User: The target is a HIT domain-containing protein from Candidatus Nealsonbacteria.

Target sequence: MKKGFVNLKNARRGEYSKVIEEIQKTGKCPFCKENFKYHKKPIYKRRGSWLLTNNSWPYKNSETHLIILGEEHKENFSEITSKDLEAIRFLANWAIKKFKIKGGAVATRFGDTNYTGASVSHIHFHIISPQKKRSVNFPIG

Starting antibody Fv: VH: QVQLQESGPGLVAPSQSLSITCTVSGFSLTYSIINWVRQPPGKGLEWLGMITAKGTTYYNSALKSRLSISKDNSKSQVFLKMNSLHTDDTARYYCAREWAYIFYYWGQGTTLTVSS VL: DIVLTQSPASLSASVGETVTITCRASGNVGYAFAWYQQKQGKSPQLLVYSIAQLEDGVPSRFSGSGSGTQYSLKINSLQPEDFGSYYCQHSSPSSTTFGGGTKLEIK

All structures and binding outcomes here are computed predictions, not measurements.

Numbering each chain sequentially, with H: for heavy, L: for light and no prefix for the target, suppose H:Tyr104→Ala/L:Gln53→Ser were introduced. What would happen to binding?

Expert: H:Tyr104 rests against Arg46 and hydrogen-bonds to Glu71, while L:Gln53 touches Tyr44. Predicted binding improves, and both mutations are kept. The serine hydrogen-bonds to the Ile43 and Tyr44 backbone. The alanine only grazes Arg46, but H:Ile102 now packs there. Smaller side chains may allow a closer fit, though neither mutation is tested alone.

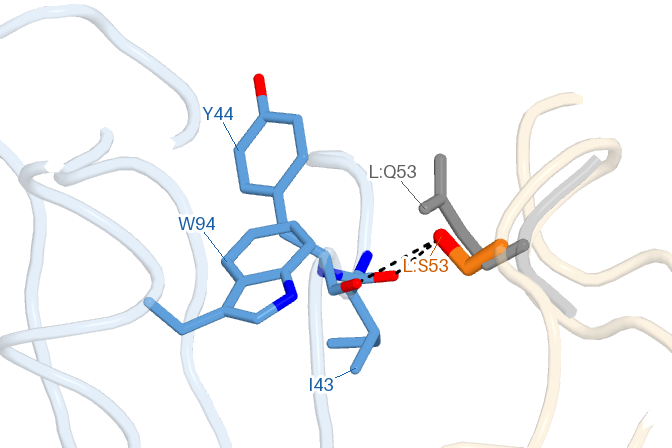
L:Gln53→Ser beside Ile43 and Tyr44, with the old side chain gray, the new one orange and target residues blue. Only one of the repeated predictions is pictured each time, with dashes for its possible hydrogen bonds; the text goes by what most predictions agree on, which may be fewer bonds.

User: With H:Thr56→Met/H:Ala104→Met/L:Tyr31→Phe/L:Tyr49→Leu, is binding tightened or loosened?

Expert: H:Thr56 has no stable contact, and H:Ala104 grazes Arg46. L:Tyr31 touches Lys41 and Pro42, while L:Tyr49 lies against Ile43, Lys45 and Arg46, hydrogen-bonding to the Arg46 backbone. Binding is predicted to loosen, so the set is dropped. H:Met104 reaches Arg46, but L:Phe31 loses Lys41, and L:Leu49 loses Lys45 and the backbone bond. Removing the tyrosines plausibly outweighs the added packing.

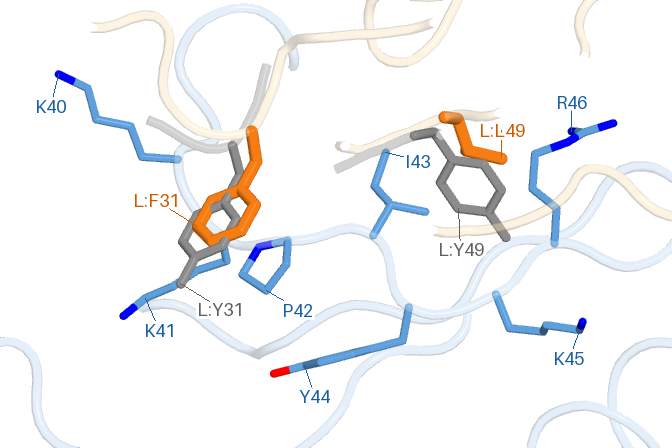
L:Tyr49→Leu/L:Tyr31→Phe along the target stretch from Lys40 to Arg46.

User: Does H:Arg97→Lys/H:Ala100→Leu retain less affinity than the best design so far?

Expert: H:Arg97 forms a salt bridge with Glu71, and H:Ala100 touches Phe36. The variant holds more predicted affinity and is carried forward. Lysine keeps the bridge, leucine stays on Phe36, and H:Met50 and H:Glu98 engage Lys33. The larger leucine probably fills the hydrophobic patch better, although lysine may contribute.

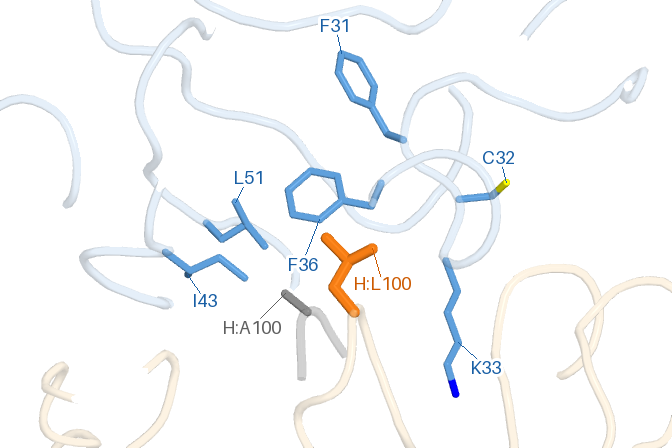
H:Ala100→Leu near Phe36, Ile43 and Leu51.

User: Is binding lost with H:Thr52→Trp/H:Lys54→Arg?

Expert: H:Thr52 brushes Glu34, and H:Lys54 hydrogen-bonds to the Gly27 backbone. Predicted binding is preserved without clear gain, so neither mutation is kept. Tryptophan covers Lys33 and Glu34, while arginine sits near the similarly charged Lys28. Packing and repulsion may cancel.

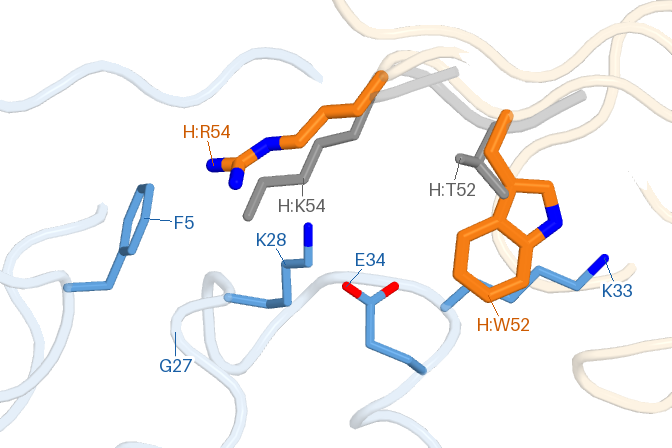
H:Thr52→Trp/H:Lys54→Arg near Gly27, Lys28, Lys33 and Glu34.

User: Would H:Tyr31→Leu/H:Tyr58→Arg bind better or worse than the best design so far?

Expert: H:Tyr31 lies against Glu71 and Glu72, while H:Tyr58 has no lasting contact. The prediction is worse, and the pair is discarded. Leucine retains only Glu72, arginine finds no partner, and contacts with Lys33 disappear elsewhere. A broad ring may cover the glutamates better.

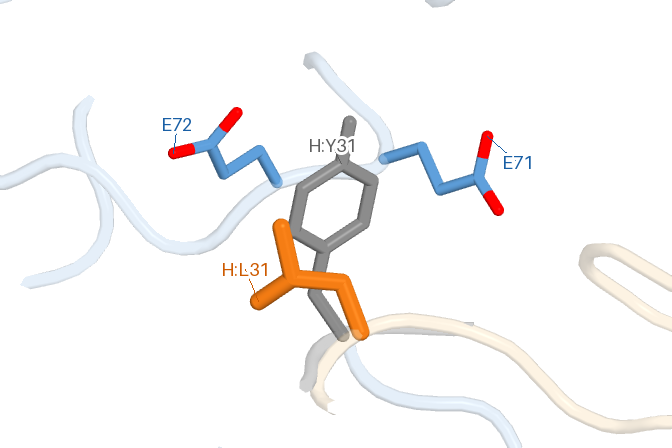
H:Tyr31→Leu beside Glu71 and Glu72.

User: Rate H:Tyr105→Phe/L:Thr96→Trp: helps, hurts, or neutral?

Expert: H:Tyr105 skims Arg46, and L:Thr96 skims Lys33. The pair hurts predicted binding and is dropped. Phenylalanine still skims Arg46, and tryptophan makes no consistent contact. These small changes don't explain the decline.

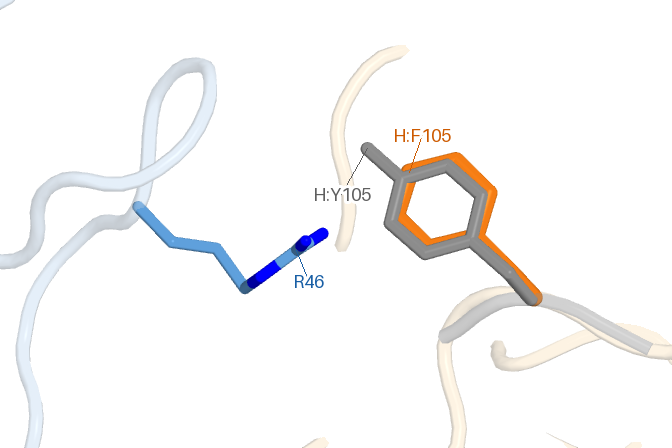
H:Tyr105→Phe beside Arg46.

User: Suppose H:Trp99→Gly/H:Tyr101→Gln/L:Tyr31→Asp/L:Ser50→Leu were introduced. What would happen?

Expert: H:Trp99 sits against Ser49 to Leu51 and Leu69 to Glu71. H:Tyr101 touches Lys33 and Phe36, L:Tyr31 covers Lys40 to Pro42, and L:Ser50 hydrogen-bonds to the Ile43 backbone. Binding is expected to weaken greatly, so nothing is kept. No reliable bound structure emerges, leaving the new contacts unknown. Stripping away so much aromatic surface is a likely cause, but the blame can't be divided.

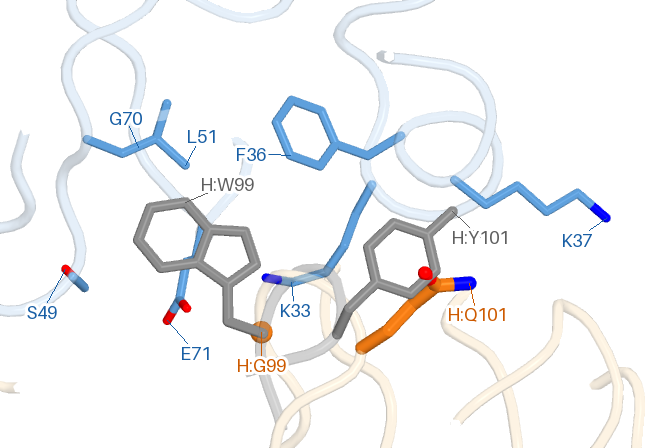
H:Trp99→Gly/H:Tyr101→Gln with Lys33, Phe36, Leu51 and Glu71.

User: With H:Thr30→Lys/H:Ile33→Val/H:Lys54→His/H:Trp99→Phe, is binding tightened or loosened?

Expert: H:Thr30 has no regular partner, H:Ile33 touches Lys33, H:Lys54 bonds to the Gly27 backbone, and H:Trp99 occupies the patch around Leu51 and Leu69. Binding tightens in the prediction, making this the best design so far. H:Lys30 stays free, valine keeps Lys33, histidine leans on Lys28, and phenylalanine holds the patch apart from Trp50. H:Leu100 also reaches Leu51, and H:Ser32 hydrogen-bonds to Glu71. The smaller ring may let its neighbors settle closer, but credit belongs to the set.

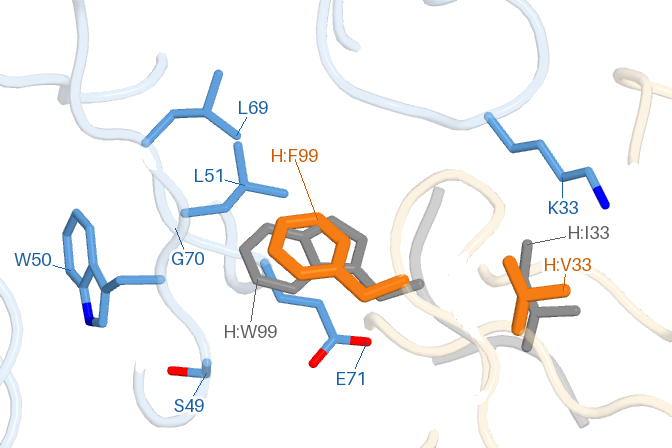
H:Trp99→Phe/H:Ile33→Val with Lys33, Leu51, Leu69 and Glu71.

User: Does L:Tyr49→Gln/L:Ser50→Thr retain less affinity than that design?

Expert: L:Tyr49 spans Ile43, Lys45 and Arg46, and both binder residues hydrogen-bond to this stretch's backbone. The variant retains far less predicted affinity and is rejected. Its placement is too uncertain to read contacts from. Losing the ring, or crowding the backbone with threonine's extra methyl, could spoil the fit.

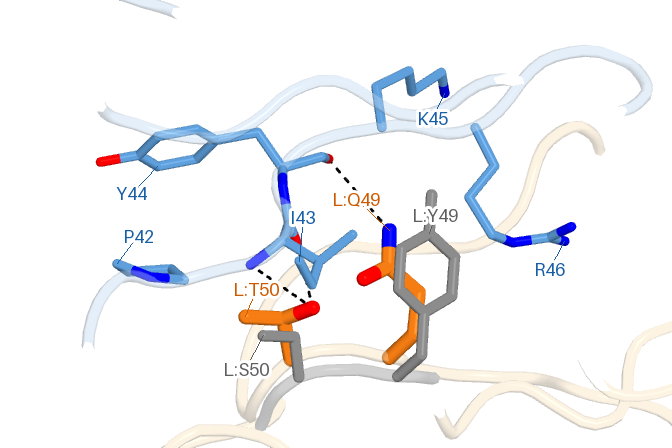
L:Tyr49→Gln/L:Ser50→Thr along Pro42 to Arg46.

User: Is binding lost with H:Leu100→Pro/L:Ser50→Leu?

Expert: H:Leu100 contacts Phe36 and Leu51, while L:Ser50 nestles against Ile43 and bonds to its backbone. Predicted binding declines sharply, with no dependable bound arrangement, and the pair is dropped. Proline may distort the loop, and leucine lacks serine's hydrogen-bonding hydroxyl.

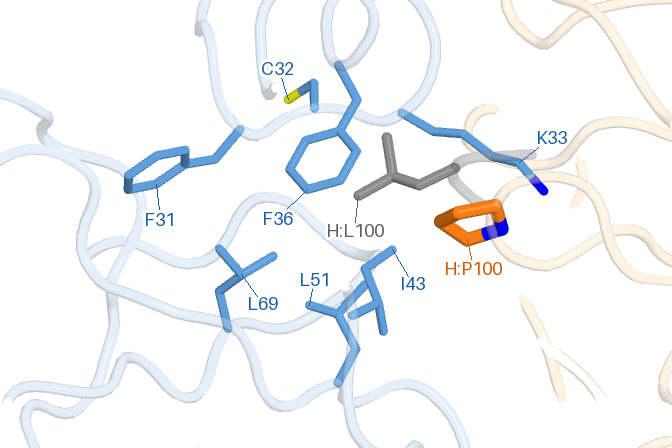
H:Leu100→Pro near Phe36, Ile43 and Leu51.

User: Would L:Gly30→Asp/L:Phe33→Leu bind better or worse?

Expert: Neither original residue consistently touches the target. Computed binding is about the same, so the pair isn't adopted. Aspartate gains a salt bridge with Lys40, and leucine stays out of contact. The bridge may only repay the cost of displacing water from the charges.

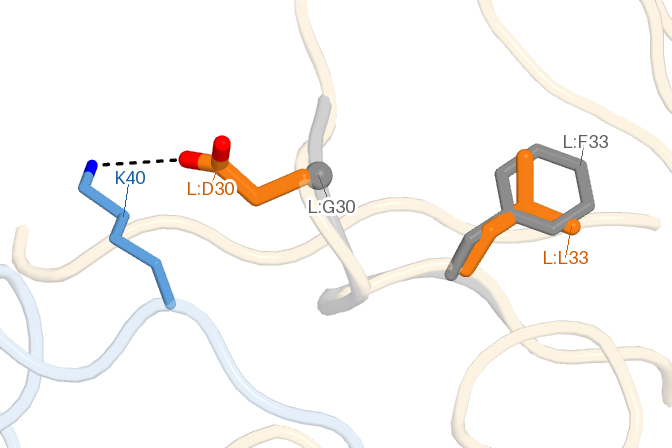
L:Gly30→Asp/L:Phe33→Leu with Lys40.

User: Rate H:Ala53→Ser/L:Phe33→Leu: helps, hurts, or neutral?

Expert: Both positions lack a stable target partner. The trial is predicted to be neutral and isn't carried forward. Neither replacement gains a contact, which probably explains this, although H:Phe99 slips off Leu69.

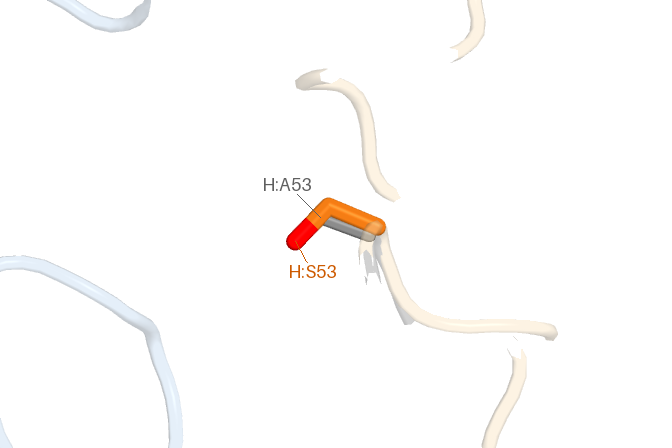
H:Ala53→Ser, with no target residue near enough to draw.

User: Suppose H:Lys30→Thr/H:Thr52→Asp/H:His54→Lys/H:Leu100→Ala were introduced. What would happen?

Expert: H:Lys30 is free, H:Thr52 hydrogen-bonds to Glu34, H:His54 touches Lys28, and H:Leu100 meets Phe36 and Leu51. Predicted binding weakens, so the set is dropped. Aspartate loses Glu34, perhaps through charge repulsion, H:Lys54 only brushes Phe5, and alanine no longer reaches Leu51. Any of these losses could matter.

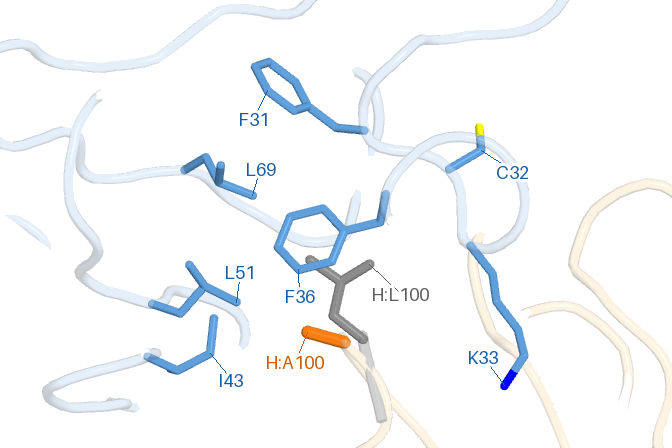
H:Leu100→Ala near Phe36, Leu51 and Leu69.

User: With H:His54→Asp/H:Leu100→Ala, is binding tightened or loosened?

Expert: Again, histidine starts on Lys28, and leucine on Phe36 and Leu51. Modelled binding loosens, and neither mutation is kept. Aspartate forms a salt bridge with Lys28 but approaches the negative Glu34, while alanine loses Leu51. Both trials restoring alanine fare worse, suggesting that hydrophobic bulk matters here, though neither isolates it.

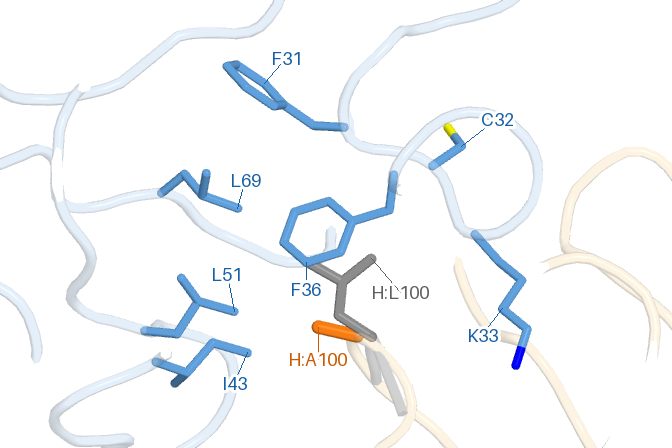
H:Leu100→Ala with Phe36, Ile43 and Leu51.

User: Which design is best overall, and what does this target want?

Expert: The best carries H:Thr30→Lys/H:Ile33→Val/H:Lys54→His/H:Arg97→Lys/H:Trp99→Phe/H:Ala100→Leu/H:Tyr104→Ala/L:Gln53→Ser and is predicted to bind far better than the start.

Its sequence: VH: QVQLQESGPGLVAPSQSLSITCTVSGFSLKYSVINWVRQPPGKGLEWLGMITAHGTTYYNSALKSRLSISKDNSKSQVFLKMNSLHTDDTARYYCAKEFLYIFAYWGQGTTLTVSS VL: DIVLTQSPASLSASVGETVTITCRASGNVGYAFAWYQQKQGKSPQLLVYSIASLEDGVPSRFSGSGSGTQYSLKINSLQPEDFGSYYCQHSSPSSTTFGGGTKLEIK

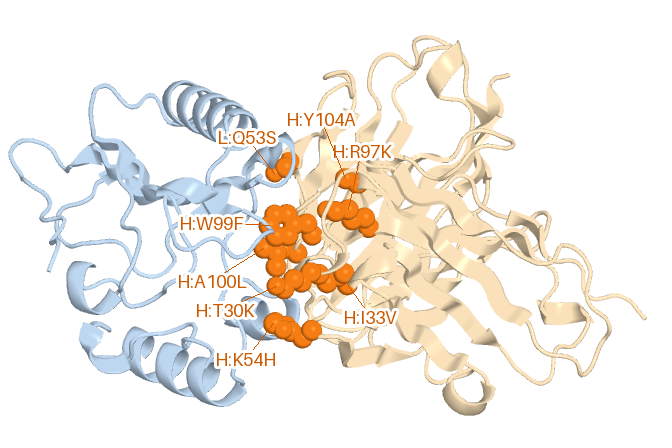
The final complex, with the target pale blue, the binder pale orange and changed side chains as orange spheres.

The predictions favor a hydrophobic center, with H:Phe99 and H:Leu100 covering Leu69, Leu51 and Phe36. Around it sit complementary charges: H:Lys97 for Glu71, H:Glu98 for Lys33, and L:Glu55 and L:Asp56 for Lys45 to Arg47. They also favor backbone hydrogen bonds along Ile43 to Arg46, supplied by L:Tyr49 and the small L:Ser50 and L:Ser53, plus aromatic packing from H:Tyr31, H:Tyr101 and L:Tyr31.

Since the mutations come in groups, each preference is an inference. On that basis, the predictions argue against stripping the contacting rings, enlarging L:Ser50, replacing H:Leu100 with alanine or proline, and placing acidic side chains near Glu34.